# Study problems: swaps in a minibinder against an archaeal OB-fold protein

The target is the nucleic acid binding OB-fold tRNA/helicase-type protein from Methanococcus maripaludis, possibly a single domain of it.

Target sequence: MYNLQKIGEIDQSLIENKIAIIGTVIGLENDENYDKLEIEDASGKIIISKDKSVKLTTGSRILAFGTLKITPKGLIIFSEAIVDISESSPKLLGKFMEKIKNYEI

Starting binder sequence: MSEEEELLEKAFEKAVKIMKENPDLGLAEVFIQEKPDELLAALIFKDKDGNLVMAEPIRVKKKN

The predicted pose of the binder on its target:
Amino acid sequence: MYNLQKIGEIDQSLIENKIAIIGTVIGLENDENYDKLEIEDASGKIIISKDKSVKLTTGSRILAFGTLKITPKGLIIFSEAIVDISESSPKLLGKFMEKIKNYEI
Amino acid sequence: MSEEEELLEKAFEKAVKIMKENPDLGLAEVFIQEKPDELLAALIFKDKDGNLVMAEPIRVKKKN
């Protein structure tokens, strides 16, 4: 389970913890092995690493999850996956909600 | 079974399992993304204190 954090509430106490964030991509930096994204929410900004196979643009709203690490440049999330929630499928979401609605919990 | 149907079944089963194992968690948000090579579902739960927690996303690989 990943704790969903406001970016401004992420600090050194969460290092090595599994965390998730929701925010907007405001910057992209390509690197030899992986790419870095700058993500912003109302509370702050953070850098996350992503696999090069994940394709994103600035302005995309995302849900990212991974492990918080400390680097010489500061705190960074090493992402395990990224969901582009501005491209979420309303059709599939609707079908899922129908299945959940029919379940008593 | 289609990839869409497999994703929905896996996501449903995971949501039910988590709520059964954690009676204080309710399903709060769901995001489903169609990527070029996979389908992905993210499940977000809220506990009794209002804290949000996320399970590992469900992925179903698409066939070319």

Structures and binding effects alike are computed here, not measured, and any of them could be wrong.

1. Problem: The starting design is the first incumbent. A candidate carries F31→Y / Q33→E, both on the binder's first strand. F31 rests against target I85, while the side chain of Q33 hydrogen-bonds to the backbone of target D84 and touches that residue. How does the candidate rank?
Solution: It ranks better and becomes the incumbent. Y31 still meets I85, and E33 keeps the hydrogen bond even though its negative charge now lies near that of D84. Elsewhere, binder L8 and E34 lose their contacts with target L92, and E34 also loses S89. These contacts don't explain the gain, and the two swaps can't be credited separately.

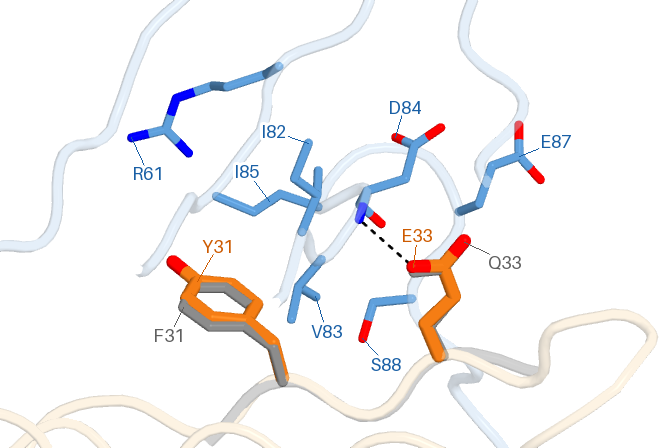
Close-up of F31→Y / Q33→E, with the old side chains in gray, the new ones in orange and target residues, including D84 and I85, in blue. Here and below, any dashes link polar atoms that lie close in one sampled model; the text follows the consensus of the predictions, so the two can differ.

2. Problem: The next candidate has one swap, A42→L, on the binder's second strand. The small A42 sits against target F65. What does a larger hydrophobic side chain do here?
Solution: Predicted binding is reduced, so the incumbent stays. L42 touches more of the target, reaching L63, F65 and V83. However, binder E33 loses its hydrogen bond to the D84 backbone, and E4 loses a salt bridge with target K95. The likely reason is that the added hydrophobic contact doesn't make up for those polar losses.

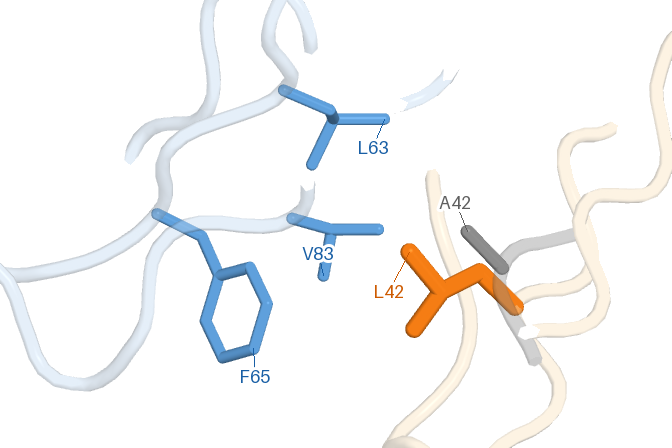
Close-up of A42→L beside target L63, F65 and V83.

3. Problem: Now A15→L / A42→S are tried together. A15, on the binder's helix, makes only light contact with target F96 and I100. A42 again lies against F65. Does this pair help?
Solution: The candidate ranks worse and is dropped. L15 gains a firm contact with I100, but S42 makes only slight contact with L63 and V83. Binder L27 also comes away from F96 and I100, and L8 from K99. Polar serine may suit the hydrophobic surroundings of position 42 less well than alanine, though the pair doesn't show which swap does the harm.

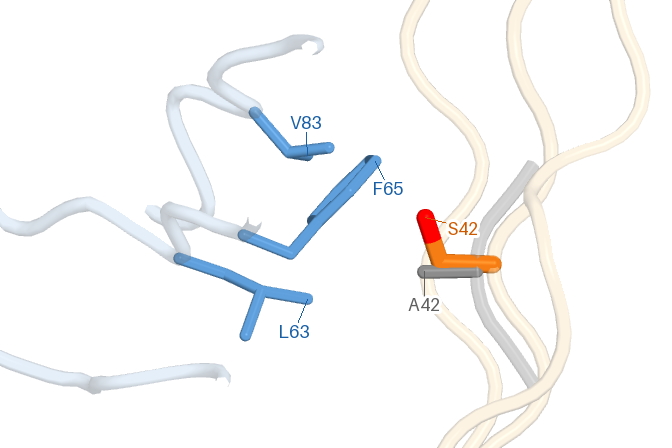
Close-up of A42→S, with target L63, F65 and V83.

4. Problem: Consider E4→R / A42→K. Near the start of the helix, E4 forms salt bridges with target K91 and K95 and touches L92. A42 contacts F65. What happens when both positions become positively charged?
Solution: The pair is predicted to impair binding severely, and the incumbent is kept. The model can't place either new side chain reliably, so there are no new contacts to read. A plausible cause is repulsion between R4 and the target's lysines, but K42 may contribute as well.

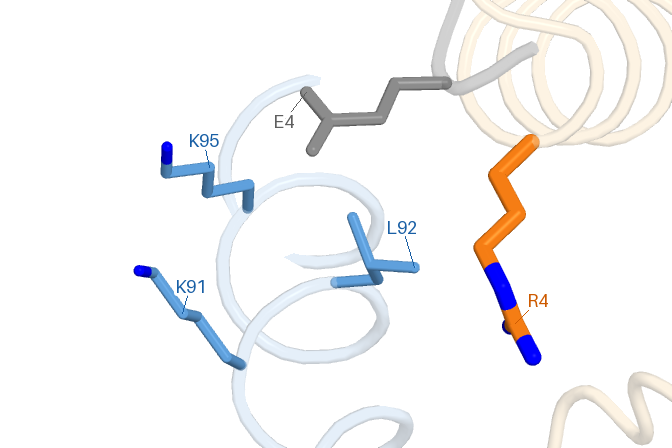
Close-up of E4→R near target K91, L92 and K95.

5. Problem: A single swap, K20→L, falls late in the binder's helix, where K20 only grazes target Y103. Does losing the charge matter?
Solution: Predicted binding is essentially unchanged, and the incumbent stays. L20 grazes Y103 just as K20 did. Elsewhere, binder Y31 gains contact with L63, while R59 loses its hydrogen bond to the backbone of E80. With so little contact before or after, this side chain probably contributes little.

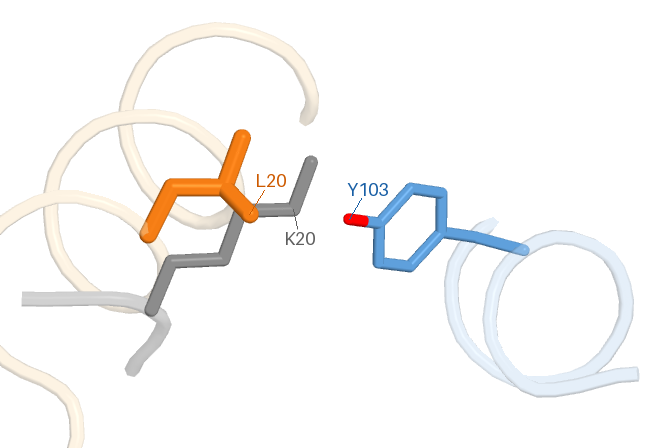
Close-up of K20→L beside target Y103.

6. Problem: This candidate changes only I44→M, on the second strand. In the incumbent, I44 lightly touches target L63. What does a longer, more flexible hydrophobic side chain do?
Solution: It ranks better and becomes the incumbent. M44 settles against target L4, and binder Y31 gains a contact with L63. Because this is the only swap, the predicted gain belongs to it. The longer side chain probably helps by reaching hydrophobic L4.

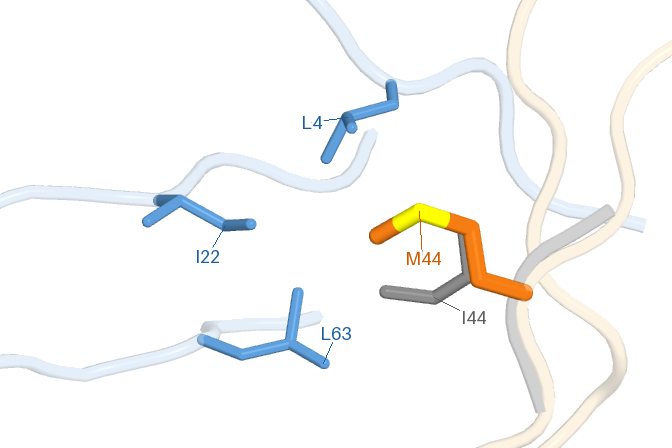
Close-up of I44→M, with target L4, I22 and L63.

7. Problem: Two first-strand swaps come next, V30→W / K35→I. V30 lies against target L93 and F96. The side chain of K35 hydrogen-bonds to the backbone of I82. How does the candidate fare?
Solution: Much worse, by prediction, so the incumbent holds. W30 touches F96 and M97 but no longer L93, and I35 has no lasting contact with the target. Binder L40 also loses V83. One likely factor is that isoleucine's side chain can't replace the lysine's hydrogen bond, though the bulky tryptophan could be equally to blame.

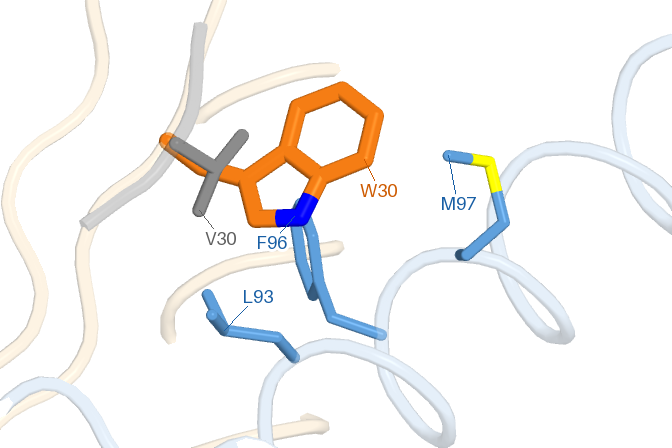
Close-up of V30→W beside target L93, F96 and M97.

8. Problem: Next are I32→E / A42→G. I32's backbone hydrogen-bonds to target S88 and S89, while its side chain rests on L92. A42 contacts F65. Can a charged residue and a glycine take their places?
Solution: The candidate ranks far worse and is set aside. E32's side chain hydrogen-bonds to the backbone of K91 and L92 and still touches L92, but the bonds to S88 and S89 are gone. G42 only brushes F65, and binder E4 loses its contacts with K91 and L92. A charged side chain probably fits poorly where a hydrophobic one met L92, although glycine's share is unknown.

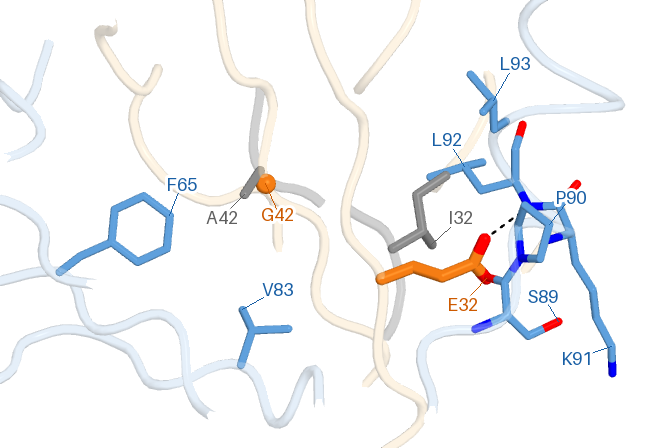
Close-up of I32→E / A42→G, with target residues including F65, S89, K91 and L92.

9. Problem: This candidate pairs E9→Q on the helix with M54→W on the third strand. E9 forms a salt bridge with target K99. M54 shares a backbone-to-backbone hydrogen bond with Y2, and its side chain touches F65. Is the pair an improvement?
Solution: No; predicted binding is reduced, and the incumbent remains. Q9 still hydrogen-bonds to K99, and W54 keeps the Y2 bond while touching A20, L63 and F65. Nearby, though, binder M44 and L52 lose their contacts with L4, including L52's backbone bond. Neutral glutamine can't form a salt bridge, which may account for part of the drop.

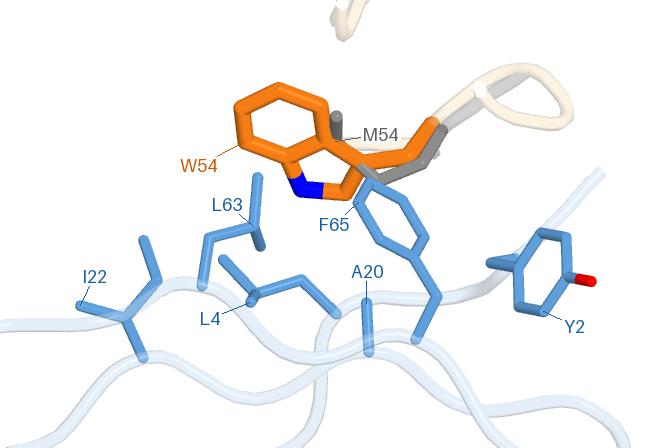
Close-up of M54→W, with target residues including Y2, A20, L63 and F65.

10. Problem: I32→H / M44→W alters two strand positions. I32 holds target S88 and S89 through its backbone and L92 through its side chain. M44 sits against L4. What follows from exchanging both?
Solution: A large predicted loss of binding, so the incumbent stands. Neither H32 nor W44 has a dependable modelled position, so the contacts can't explain the result. Histidine is more polar than isoleucine and may suit the site by L92 less well, but tryptophan at 44 could also be responsible.

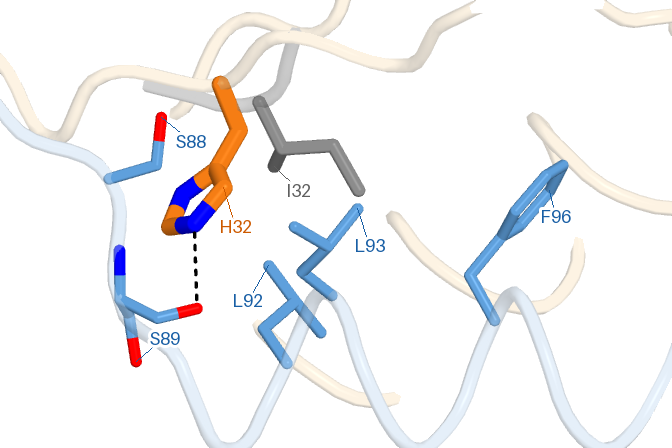
Close-up of I32→H near target S88, S89 and L92.

11. Problem: Here the swaps are E9→D / A55→V. E9 forms its salt bridge with target K99. A55, in a loop, lightly touches M1, Y2 and F65. Do these modest changes register?
Solution: Hardly: the candidate ranks about level with the incumbent, which is retained. D9 preserves the salt bridge, as expected for a residue of the same charge. V55 makes a firm contact with M1, which binder I18 and L25 now reach too. Against that, K35 loses its bond to the I82 backbone, L40 loses V83 and A42 loses F65.

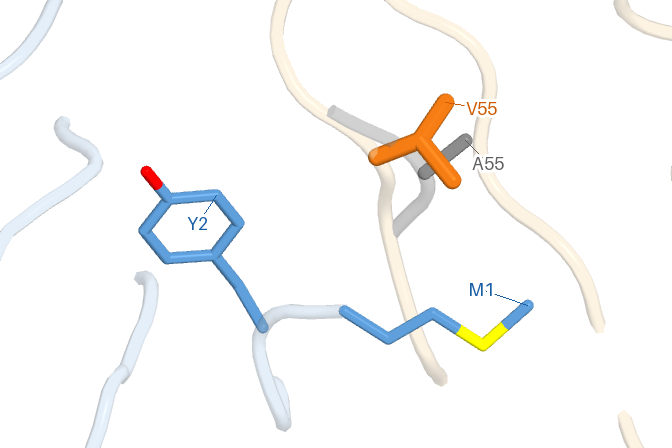
Close-up of A55→V beside target M1 and Y2.

12. Problem: A11→V / Y31→F joins a helix swap to a first-strand swap. A11 lies against target F96, and Y31 against L63 and I85. The second swap restores the starting residue at 31. What is the result?
Solution: The pair is predicted to improve binding and becomes the incumbent. V11 still meets F96, and F31 keeps both of its partners. Binder F12 and A15 gain contact with F96, and V30 with M97, while L27 loses F96 and V53 loses M1. Valine's larger hydrophobic side chain may suit F96 better, but the gain can't be assigned to either swap.

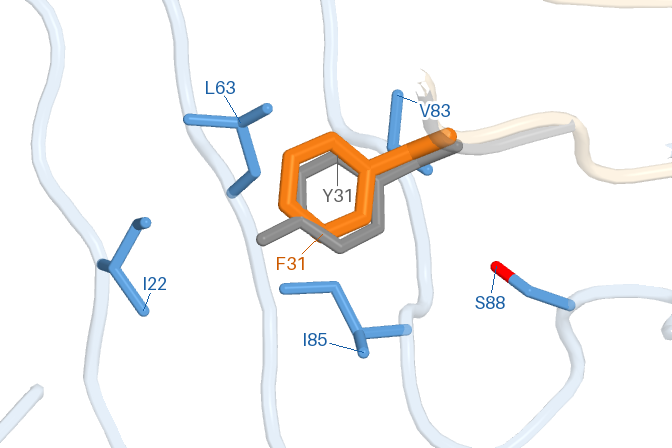
Close-up of Y31→F, with target residues including L63 and I85.

13. Problem: Take A42→E / A55→M. A42 touches target F65, and A55 touches M1. How does the interface respond to a charge at one position and a longer side chain at the other?
Solution: Badly, according to the prediction: the candidate ranks far worse, and the incumbent stays. The model gives no trustworthy position for E42 or M55, so new contacts can't be described. A negative charge beside hydrophobic F65 is a likely problem, but M55 isn't cleared.

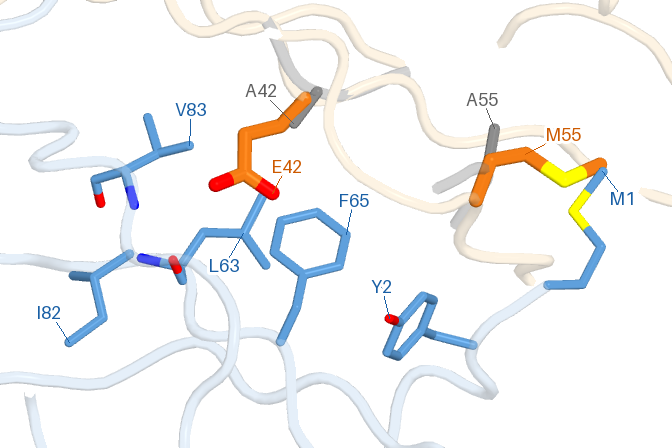
Close-up of A42→E / A55→M laid onto the earlier design's pose, with target residues including M1 and F65.

14. Problem: E9→K / N22→W reverses a charge on the helix and puts a large aromatic in a loop. E9 pairs with target K99, and N22 barely meets M1. What is the effect?
Solution: The candidate ranks worse, leaving the incumbent in place. Neither K9 nor W22 holds a steady contact with the target. Binder A15 loses F96, M19 loses I100 and K20 loses Y103, although L27 regains F96 and V53 regains M1. K9 now has the same charge as K99, so the loss of attraction there is a probable contributor.

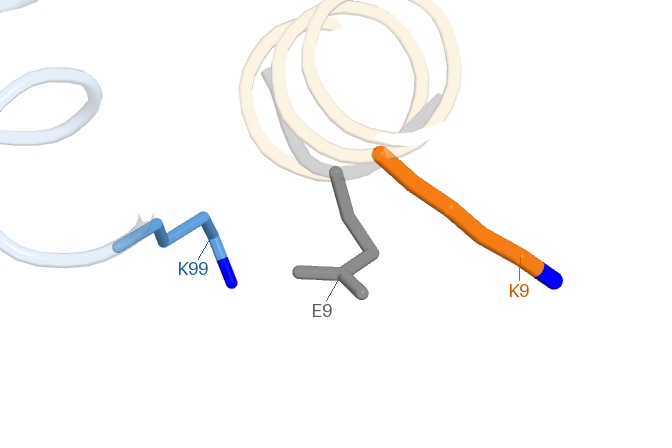
Close-up of E9→K near target K99.

15. Problem: In E33→Y / A42→L, E33's side chain hydrogen-bonds to the backbone of target D84, despite the like charge nearby, and A42 touches F65. Does trading both for larger side chains pay off?
Solution: Predicted binding is reduced, and the incumbent stays. Y33 moves to I85, E87 and S88, while L42 touches L63, F65 and V83. Binder K35 now bonds to the D84 backbone, but F12 and A15 lose F96, and M19 loses I100. A42→L also ranked worse alone in an earlier incumbent, so it may be part of the cause; the effect of Y33 isn't isolated.

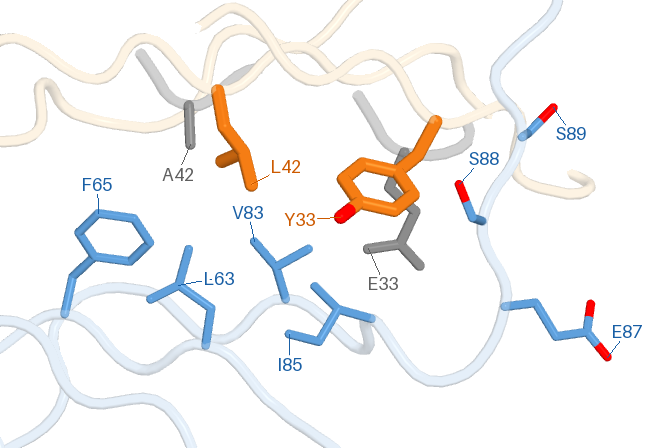
Close-up of E33→Y / A42→L, with target residues including L63, F65, I85 and E87.

16. Problem: F12→R / L40→I changes a helix residue touching target F96, K99, I100 and Y103, along with a second-strand residue touching V83. What does the candidate lose or gain?
Solution: It ranks far worse, so the incumbent is kept. R12 retains K99 and Y103, with a hydrogen bond to Y103, but loses F96 and I100. I40 still meets V83. Binder E4 also loses its salt bridge with K91. The likely reason is that a positive charge replaces a hydrophobic aromatic, and does so beside K99.

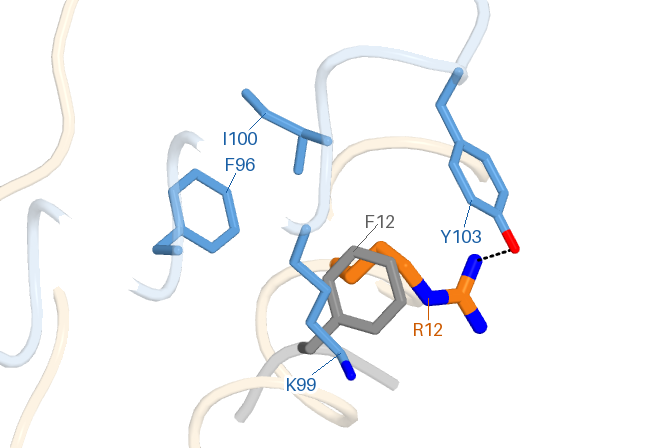
Close-up of F12→R, with target F96, K99, I100 and Y103.

17. Problem: The swaps are L8→Y on the helix and L27→V on the first strand. L8 touches target K95, F96 and K99, while L27 touches I100. Where does this candidate land?
Solution: Level with the incumbent, or close to it, so nothing is carried forward. Y8 meets L92 and F96. V27 keeps I100 and adds E104, including a hydrogen bond from its backbone. Meanwhile, binder E4 loses its salt bridges with K91 and K95, and F12 loses Y103. These gains and losses may roughly cancel.

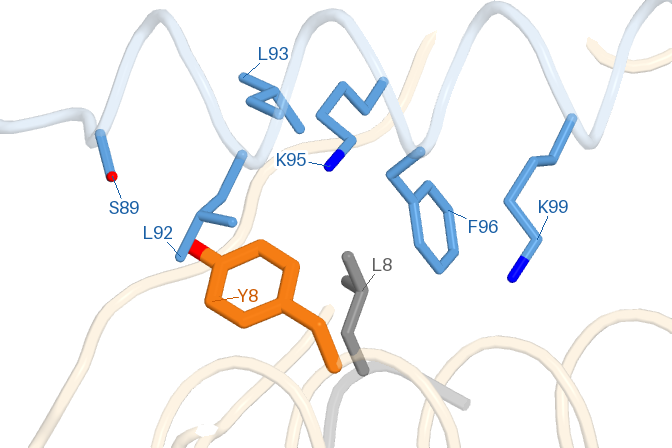
Close-up of L8→Y, with target residues including L92, K95, F96 and K99.

The last incumbent is the overall best, and it ranks far better than the starting design. It differs from the start by A11→V, Q33→E and I44→M.

Final binder sequence: MSEEEELLEKVFEKAVKIMKENPDLGLAEVFIEEKPDELLAALMFKDKDGNLVMAEPIRVKKKN

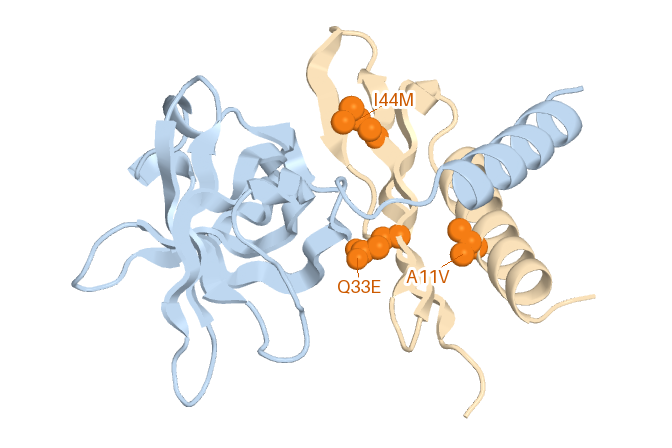
The whole final complex, with the target in pale blue, the binder in pale orange and the side chains that differ from the start as orange spheres.

What this target wants from a binder

On the helix, the predictions favor acidic residues at 4 and 9, facing target K91, K95 and K99. Aspartate at 9 is tolerated, whereas glutamine and lysine appear only in pairs that rank worse. Hydrophobic side chains suit positions 11, 12 and 16, which meet F96, I100 and Y103 between them. Arginine at 12 belongs to a pair that ranks far worse.

On the first strand, 32 calls for a hydrophobic side chain against L92 and a backbone bonded to S89; both polar replacements come in pairs that rank far worse. Glutamate at 33 and lysine at 35 bond to the target's backbone at D84 and I82. On the second strand, methionine at 44, against L4, is the clearest single gain. Position 42, by F65, is best left as alanine: leucine ranks worse even alone, and serine, glycine, lysine and glutamate all appear in losing pairs. On the third strand, the backbones of L52 and M54 bond to L4 and Y2.

What to avoid, then, is positive charge facing the lysines, charge or extra bulk at 42, and polar side chains at 32. Where swaps were tried only in pairs, these lessons remain tentative.